# Binder design against a Frankia TetR family regulator

The target was a TetR family transcriptional regulator from unclassified Frankia.

Target sequence: MTNPTGITAFRERLRTTVRGDLAQVAVELFLEHGFDAVTVDAIATAAGVSRSTFFRYFQTKEDAVLAHVEARGEQFRQAALARPAGEPALLAARNALTPLIEDMSRNRERSVAINGLIERTPSLRARRIDKQLVLRTMLADAMANRMATDPATDLRPALIAGVTLSVFEAAHTAWLSADDDTDLADLVDEAFVTVGAAFATAAVQP

Starting minibinder sequence: MSKSDKRLADRAILMAVIQLYERNGIDIDEIDDEKLEKAEKALEEYEKSGYDGKKFLKLQEKLAELPE

The two are predicted to dock like this:
């Protein structure tokens, strides 16, 4: 009996597990030894796989680090799509951040360490920006779908996506530099309030 | 499913895939469908049993058979 959906899903689970392990081994080595000092061969050896196996999952060392960023972006996108259909789109986007905020808060030390690694490595900074652009587009499409509107003629989906991600990035940056007990959720909420006040001031000007 | 129990299942999958690559250099896409079905079924039985230890050992056996 052929069950292509079940076997396909299980193969994907296997691939995801290997990819996740390789990414984790890579990041641990990078944090211990520095990004430039760690070779693909060293990562492969530590993970118990061949060099060619590593390249089956990642084109570059940089991609192994950015796998964390990509996974968080996908988590956010899925959370946005899963919000109740009647929920206003901006509120849905804000609430979709909650699982991501909770995950990052549980792992603050790791979040700080990975951010530091990316910030001091120009090629990683460049790739993070590219991944964030992709996420913005995907979130805008999700918002257009939720709003049952054509993004070619309605600016709101793209604006909701852009504002939400800008708010999150500002709060996240502040959180990474703050005391260990600073609440990321509070910073995100404060950032939304700040943006709302700024727009209200701008709208009043003749 | 608790976080701890999900991590056990994922670790069993990870170990099997590492052995698959380490021993034989086998691509996941090349694994025999029949062996994959047996491993998938063993995983389902482990999860449905509430993570029974005997079912975990059976899962490990089926995962170890993938490269063979």
């Amino acid at each position: 009996m052929t069950n292509p959906t079940g076997i396909t899903a299980f193969r994907e689970r296997l691939r995801t597990t290997v990819r996740g392990d390789l990414a984790q081994v890579a990041v641990e080595l990078f944090l211990e030894h520095g990004f430039d000092a760690v070779t693909v061969d060293a990562i492969a050896t530590a993970a118990g796989v061949s060099r060619s196996t590593f390249f089956r999952y990642f084109q570059t060392k940089e991609d192994a680090v950015l796998a964390h960023v990509e996974a968080r972006g996908e988590q956010f996108r899925q959370a946005a799509l899963a919000r109740p259909a009647g929920e206003p789109a901006l509120l849905a986007a804000r609430n979709a951040l909650t699982p991501l905020i909770e995950d990052m808060s549980r792992n603050r030390e790791r979040s700080v360490a990975i951010n530091g690694l990316i910030e001091r490595t120009p090629s990683l900074r460049a790739r993070r920006i590219d991944k964030q652009l992709v996420l913005r587009t995907m979130l805008a499409d999700a918002m257009a779908n939720r709003m049952a509107t054509d993004p070619a003629t309605d600016l709101r989906p793209a604006l909701i996506a852009g504002v939400t991600l800008s708010v999150f990035e500002a709060a996240h940056t502040a959180w990474l530099s703050a005391d260990d007990d600073t609440d990321l959720a509070d910073l995100v909420d404060e950032a939304f309030v700040t943006v709302g006040a700024a727009f209200a001031t701008a709208a009043v000007q003749p | 499913m608790s976080k701890s129990d999900k991590r056990l299942a994922d670790r069993a999958i990870l170990m099997a895939v590492i052995q698959l690559y380490e021993r034989n250099g086998i691509d996941i896409d090349e694994i025999d469908d029949e062996k994959l079905e047996k491993a998938e079924k063993a995983l389902e039985e482990y999860e449905k049993s509430g993570y029974d230890g005997k079912k975990f050992l059976k899962l490990q056996e089926k995962l170890a058979e993938l490269p063979e």

All structures and outcomes here were computed, and none was confirmed by experiment.

## Round 1

The Glu22 to Ile variant of the binder kept its predicted affinity but was not adopted. Either side chain at this first-helix position only grazed target Gly48, so there was apparently little to lose.

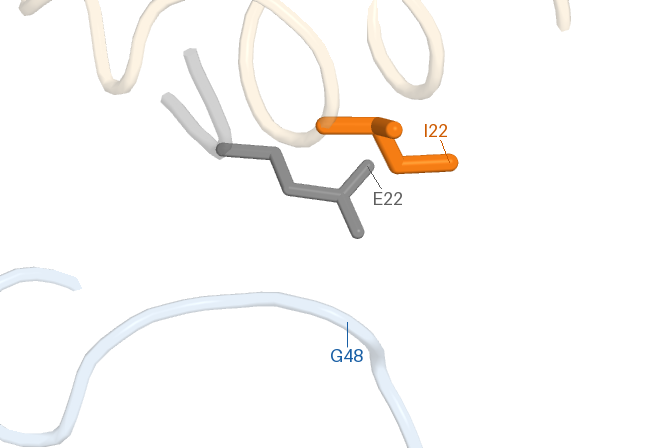
Glu22 to Ile beside target Gly48, with the old side chain gray, the new one orange and the target blue. In every panel, a dashed line is a polar contact in that particular model; the discussion ignores those that don't recur across predictions.

## Round 2

With Glu22 to Asn and Ile26 to Tyr, predicted binding was looser than for the parent sequence, which was retained. Binder Ile26, in a loop, had made no steady target contact, and the variant could not be placed reliably, leaving the loss unexplained.

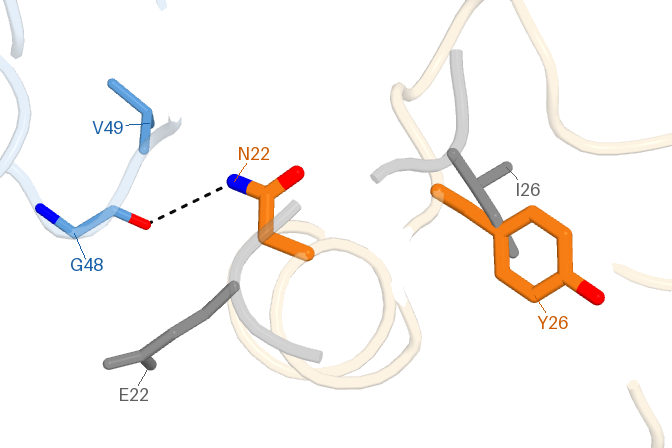
Glu22 to Asn and Ile26 to Tyr, with target Gly48 and Val49.

## Round 3

Applied to the parent sequence, Asp33 to Glu and Ala64 to Pro strongly disfavored predicted binding and were dropped. Binder Asp33, in the second helix, had packed against target Ile7 and formed a salt bridge with target Arg11. The variant's placement was uncertain. A longer acid may have fitted poorly, or proline may have disrupted the third helix.

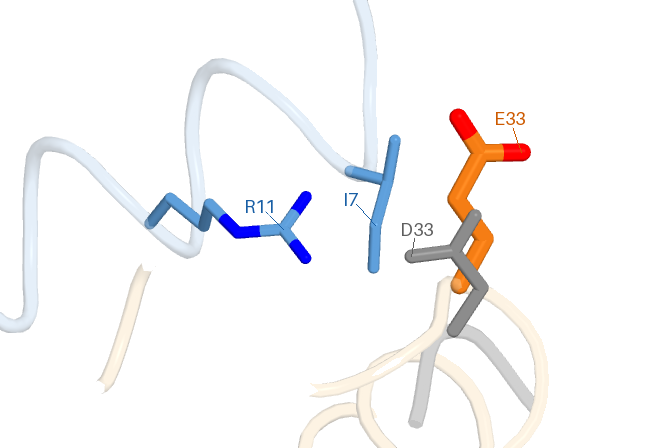
Asp33 to Glu, with target Ile7 and Arg11.

## Round 4

Once Ile18 to Val was in the sequence, predicted affinity was higher, and this became the parent sequence. Isoleucine had skimmed target Asp21, Ala47 and Gly48, whereas valine packed against the target's hydrophobic Leu14 and Val18.

The smaller side chain may have let the first helix settle better. Binder Leu14 exchanged target Asp21 for target Phe10 and Leu14, and binder Met15 reached target Thr17, although binder Ile28 stopped packing against target Arg11.

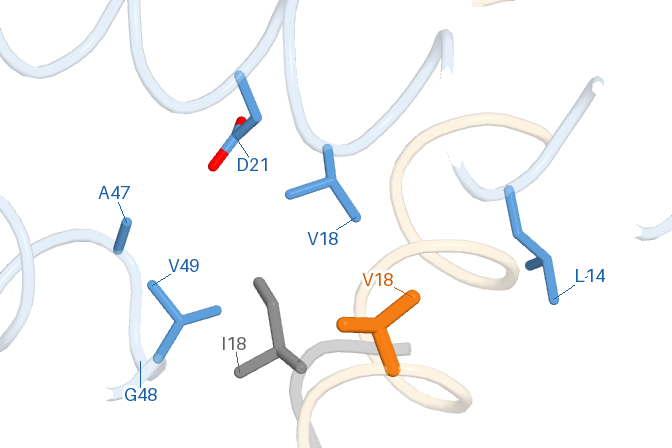
Ile18 to Val, with target Leu14, Val18, Asp21, Ala47 and Gly48.

## Round 5

The variant with Arg11 to Tyr and Asp33 to Leu was predicted to bind far worse and was discarded. No dependable pose emerged. Binder Arg11 had hydrogen-bonded to target Gln24, and leucine could not reproduce the salt bridge from binder Asp33 to target Arg11. Either replacement could have been responsible.

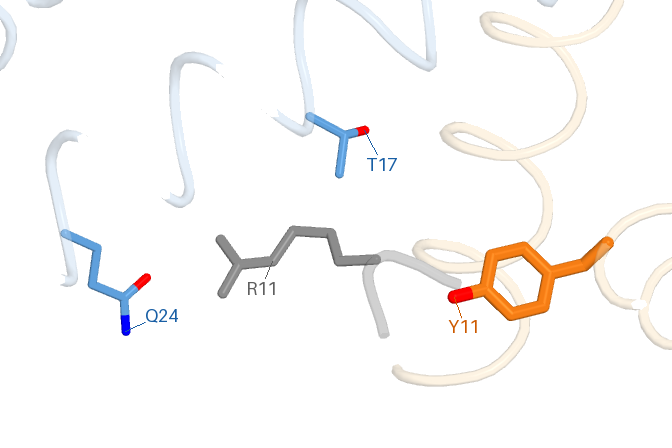
Arg11 to Tyr, laid onto the parent pose, with target Thr17 and Gln24.

## Round 6

The Leu14 to Ala and Glu22 to Ala variant lost much predicted affinity and was rejected. In the parent sequence, binder Leu14 lay against target Phe10, Leu14 and Thr17, while binder Glu22 now hydrogen-bonded to target Ser50 and Thr53. The alanines kept none of these contacts, the pose shifted, and binder Met15 lost its packing. Hydrophobic and polar losses may both have contributed.

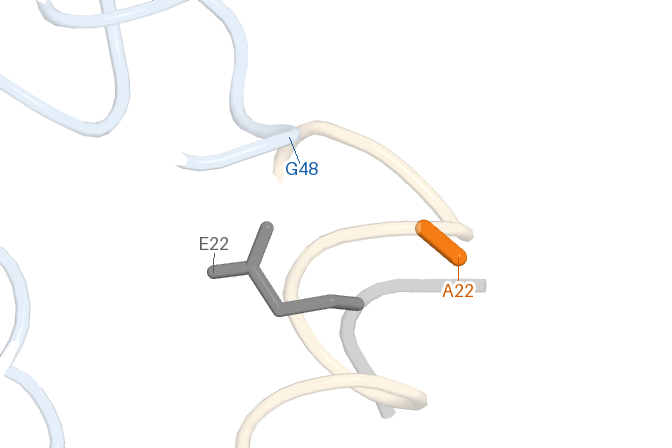
Glu22 to Ala near target Gly48, with the old binder laid onto the new pose.

## Round 7

Asp27 to Gln with Asp33 to Trp left modelled binding far looser, and the parent sequence stood. The binder's loop Asp27 had paired with target Arg56, and its Asp33 with target Arg11. Removing both charges plausibly explained the decline, though the variant gave no trustworthy pose to inspect.

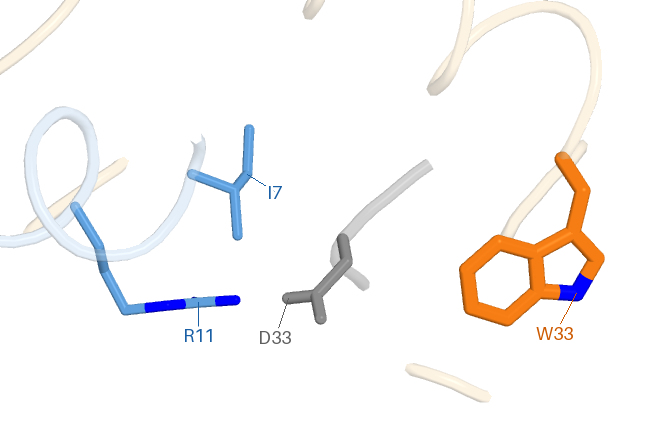
Asp33 to Trp, laid onto the parent pose, with target Ile7 and Arg11.

## Round 8

Applied together, Glu22 to Asp and Glu45 to Asp favored predicted binding and were carried forward. Binder Asp22 preserved packing against target Val49 and hydrogen bonds to target Ser50 and Thr53, including the Ser50 backbone. Elsewhere, binder Asp10 gained a salt bridge to target Arg13, while binder Asp29 lost one to target Arg56.

The shorter acid may have held the same partners with less flexibility. Binder position 45 made no steady contact in either form, but its contribution could not be excluded.

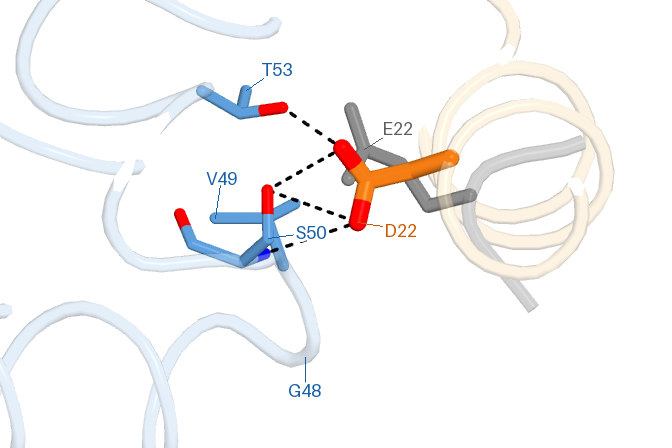
Glu22 to Asp, with target Val49, Ser50 and Thr53.

## Round 9

With Glu40 to Ala in place, computed affinity was essentially unchanged, and the parent sequence was kept. Both residues packed against target Phe10 from the second helix, suggesting that this contact did not need the carboxylate.

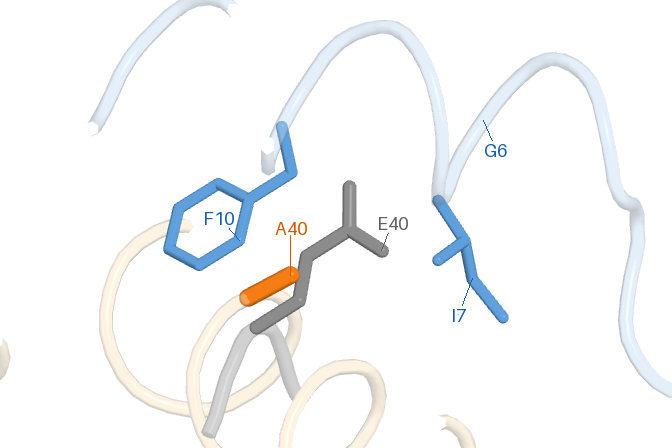
Glu40 to Ala, with target Gly6, Ile7 and Phe10.

## Round 10

The Val17 to Leu and Ile28 to Val variant was predicted to bind better and became the parent sequence. The longer binder Leu17 kept contact with target Leu14 and also reached target Phe10. In the loop, binder Val28 retained the backbone hydrogen bond to target Arg11 and packing against target Leu14, but no longer packed against target Arg11 or Arg15. Fuller coverage of the aromatic ring was a plausible benefit, although neither replacement was tested alone.

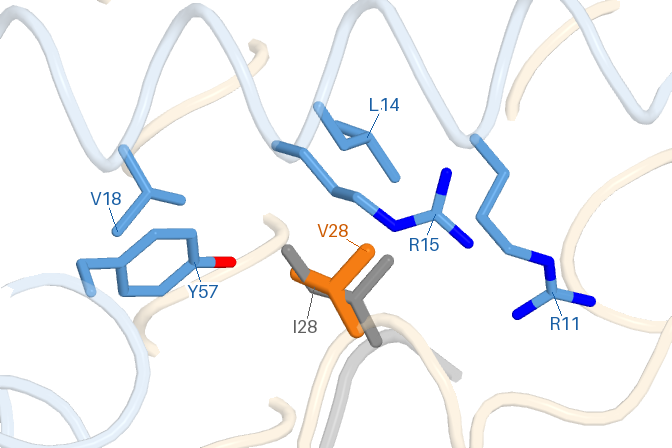
Ile28 to Val, with target Arg11, Leu14 and Arg15.

## Round 11

The Val18 to Trp and Leu43 to Met variant lost predicted affinity and was set aside. Tryptophan kept contact with target Val18 and reached target Val49 and Thr53, but binder positions 17 and 18 both lost target Leu14. Binder Met43 packed against target Phe10, which leucine had only brushed. The bulky indole may have disturbed the central packing more than the new contacts could repay.

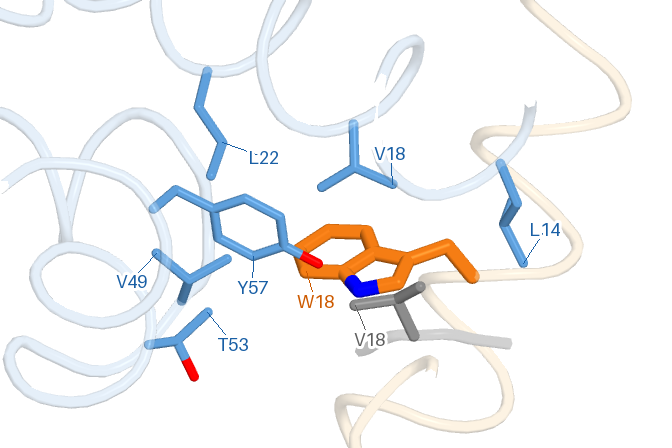
Val18 to Trp, with target Leu14, Val18, Val49 and Thr53.

## Round 12

With Arg11 to Lys and Glu40 to Ala, predicted binding was on par with the parent sequence, which was retained. Binder Arg11 had by now only grazed the target, whereas lysine formed a salt bridge with target Asp21 and a hydrogen bond with target Gln24. Binder Ala40 still met target Phe10. The new polar contacts perhaps only offset the cost of displacing water.

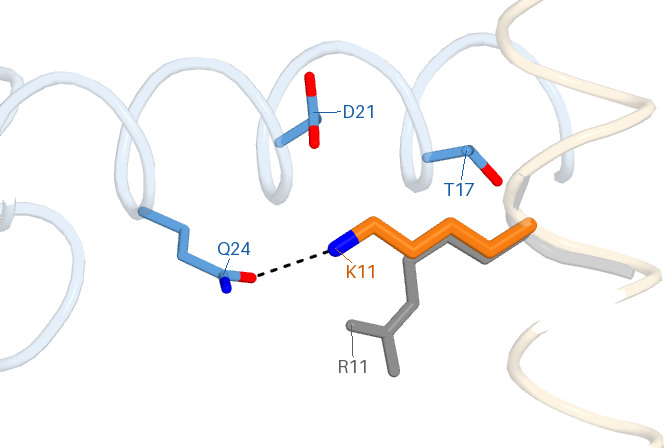
Arg11 to Lys, with target Thr17, Asp21 and Gln24.

## Round 13

Introduced into the parent sequence, Asp22 to Tyr and Asp27 to Tyr strongly disfavored modelled binding and were dropped. Binder Asp22 had engaged target Ser50 and Thr53, and binder Asp27 had paired with target Arg56. Large neutral rings probably suited these polar sites poorly, but the variant could not be positioned with confidence.

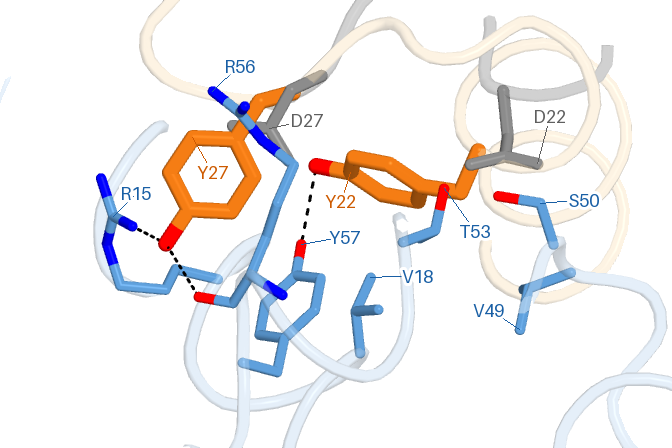
Asp22 to Tyr and Asp27 to Tyr, with target Ser50, Thr53 and Arg56.

## Round 14

Once Arg11 to Lys and Lys58 to Glu were present, expected affinity was about the same, and neither was kept. Binder Lys11 again paired with target Asp21 without evident benefit. Position 58, in the binder's third helix, had no steady target contact with either charge.

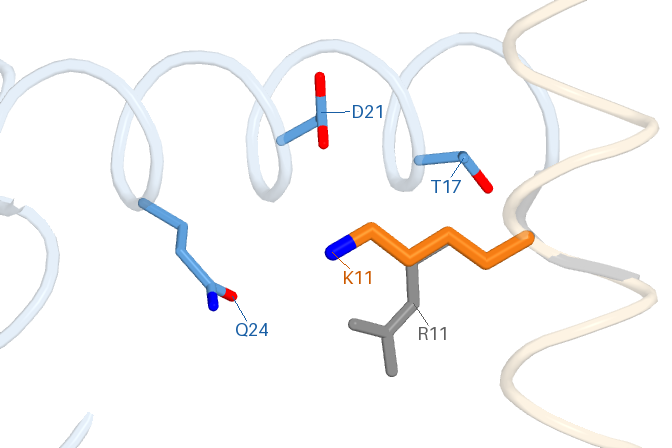
Arg11 to Lys beside target Thr17, Asp21 and Gln24.

## Round 15

The Arg11 to Lys and Glu47 to Gln variant was predicted to bind about as well and was not adopted. Binder Lys11 hydrogen-bonded to target Gln24, while neutral glutamine gave up the second helix's salt bridge to target Arg13. That bridge seemed dispensable, unless the changes offset each other.

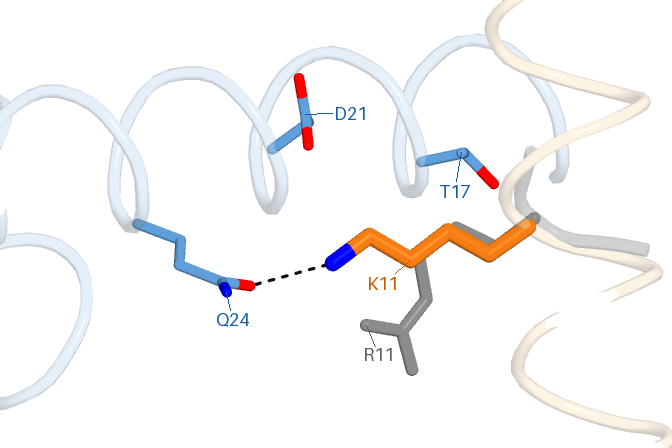
Arg11 to Lys, shown with target Thr17, Asp21 and Gln24.

## Round 16

The Met15 to Ile and Glu47 to Gly variant kept its predicted affinity, leaving the parent sequence in place. Binder Ile15 held target Thr17 and Asp21 but lost target Val18, and glycine removed the bridge to target Arg13. Binder Arg11 gained contacts with target Asp21 and Gln24, possibly compensating.

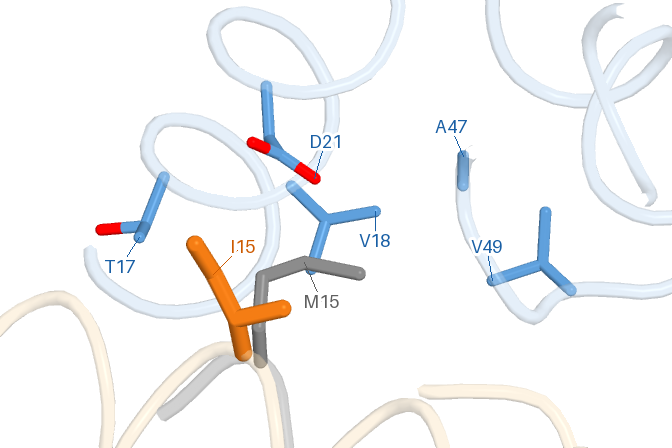
Met15 to Ile, with target Thr17, Val18 and Asp21.

## What the predictions favored

The best design came from round 10 and was predicted to bind far better than the start. It carried Val17 to Leu, Ile18 to Val, Glu22 to Asp, Ile28 to Val and Glu45 to Asp.

Final sequence: MSKSDKRLADRAILMALVQLYDRNGIDVDEIDDEKLEKAEKALEDYEKSGYDGKKFLKLQEKLAELPE

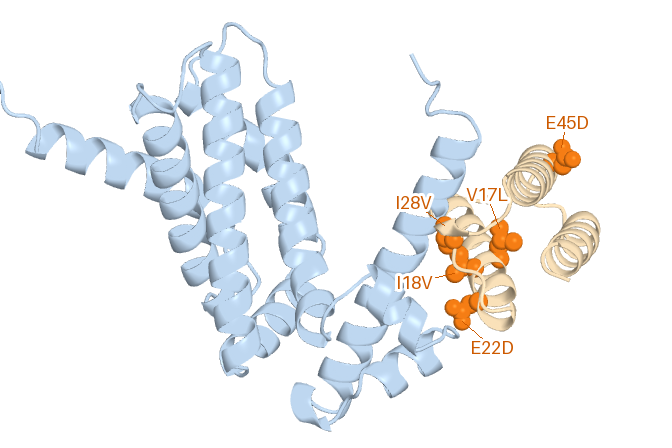
The final complex, with the target pale blue, the binder pale orange and side chains differing from the start as orange spheres.

The predictions favored aliphatic side chains of fitted size over target Phe10, Leu14 and Val18: leucine at binder positions 14 and 17, and valine at 18, the only gain traced to a single replacement. Binder Leu36, never varied, extended this surface to target Ile7.

Around that core, they favored short acids: binder Asp22 for target Ser50 and Thr53, binder Asp27 for target Arg56, and binder Asp33 for target Arg11, which the binder's loop backbone also held at positions 28 and 31. Binder positions 40, 47 and 58 tolerated the replacements tried.

On the evidence of paired replacements, the predictions argued against trimming binder positions 14 and 22 to alanine, placing bulky aromatics at 18, 22 or 27, and replacing Asp33.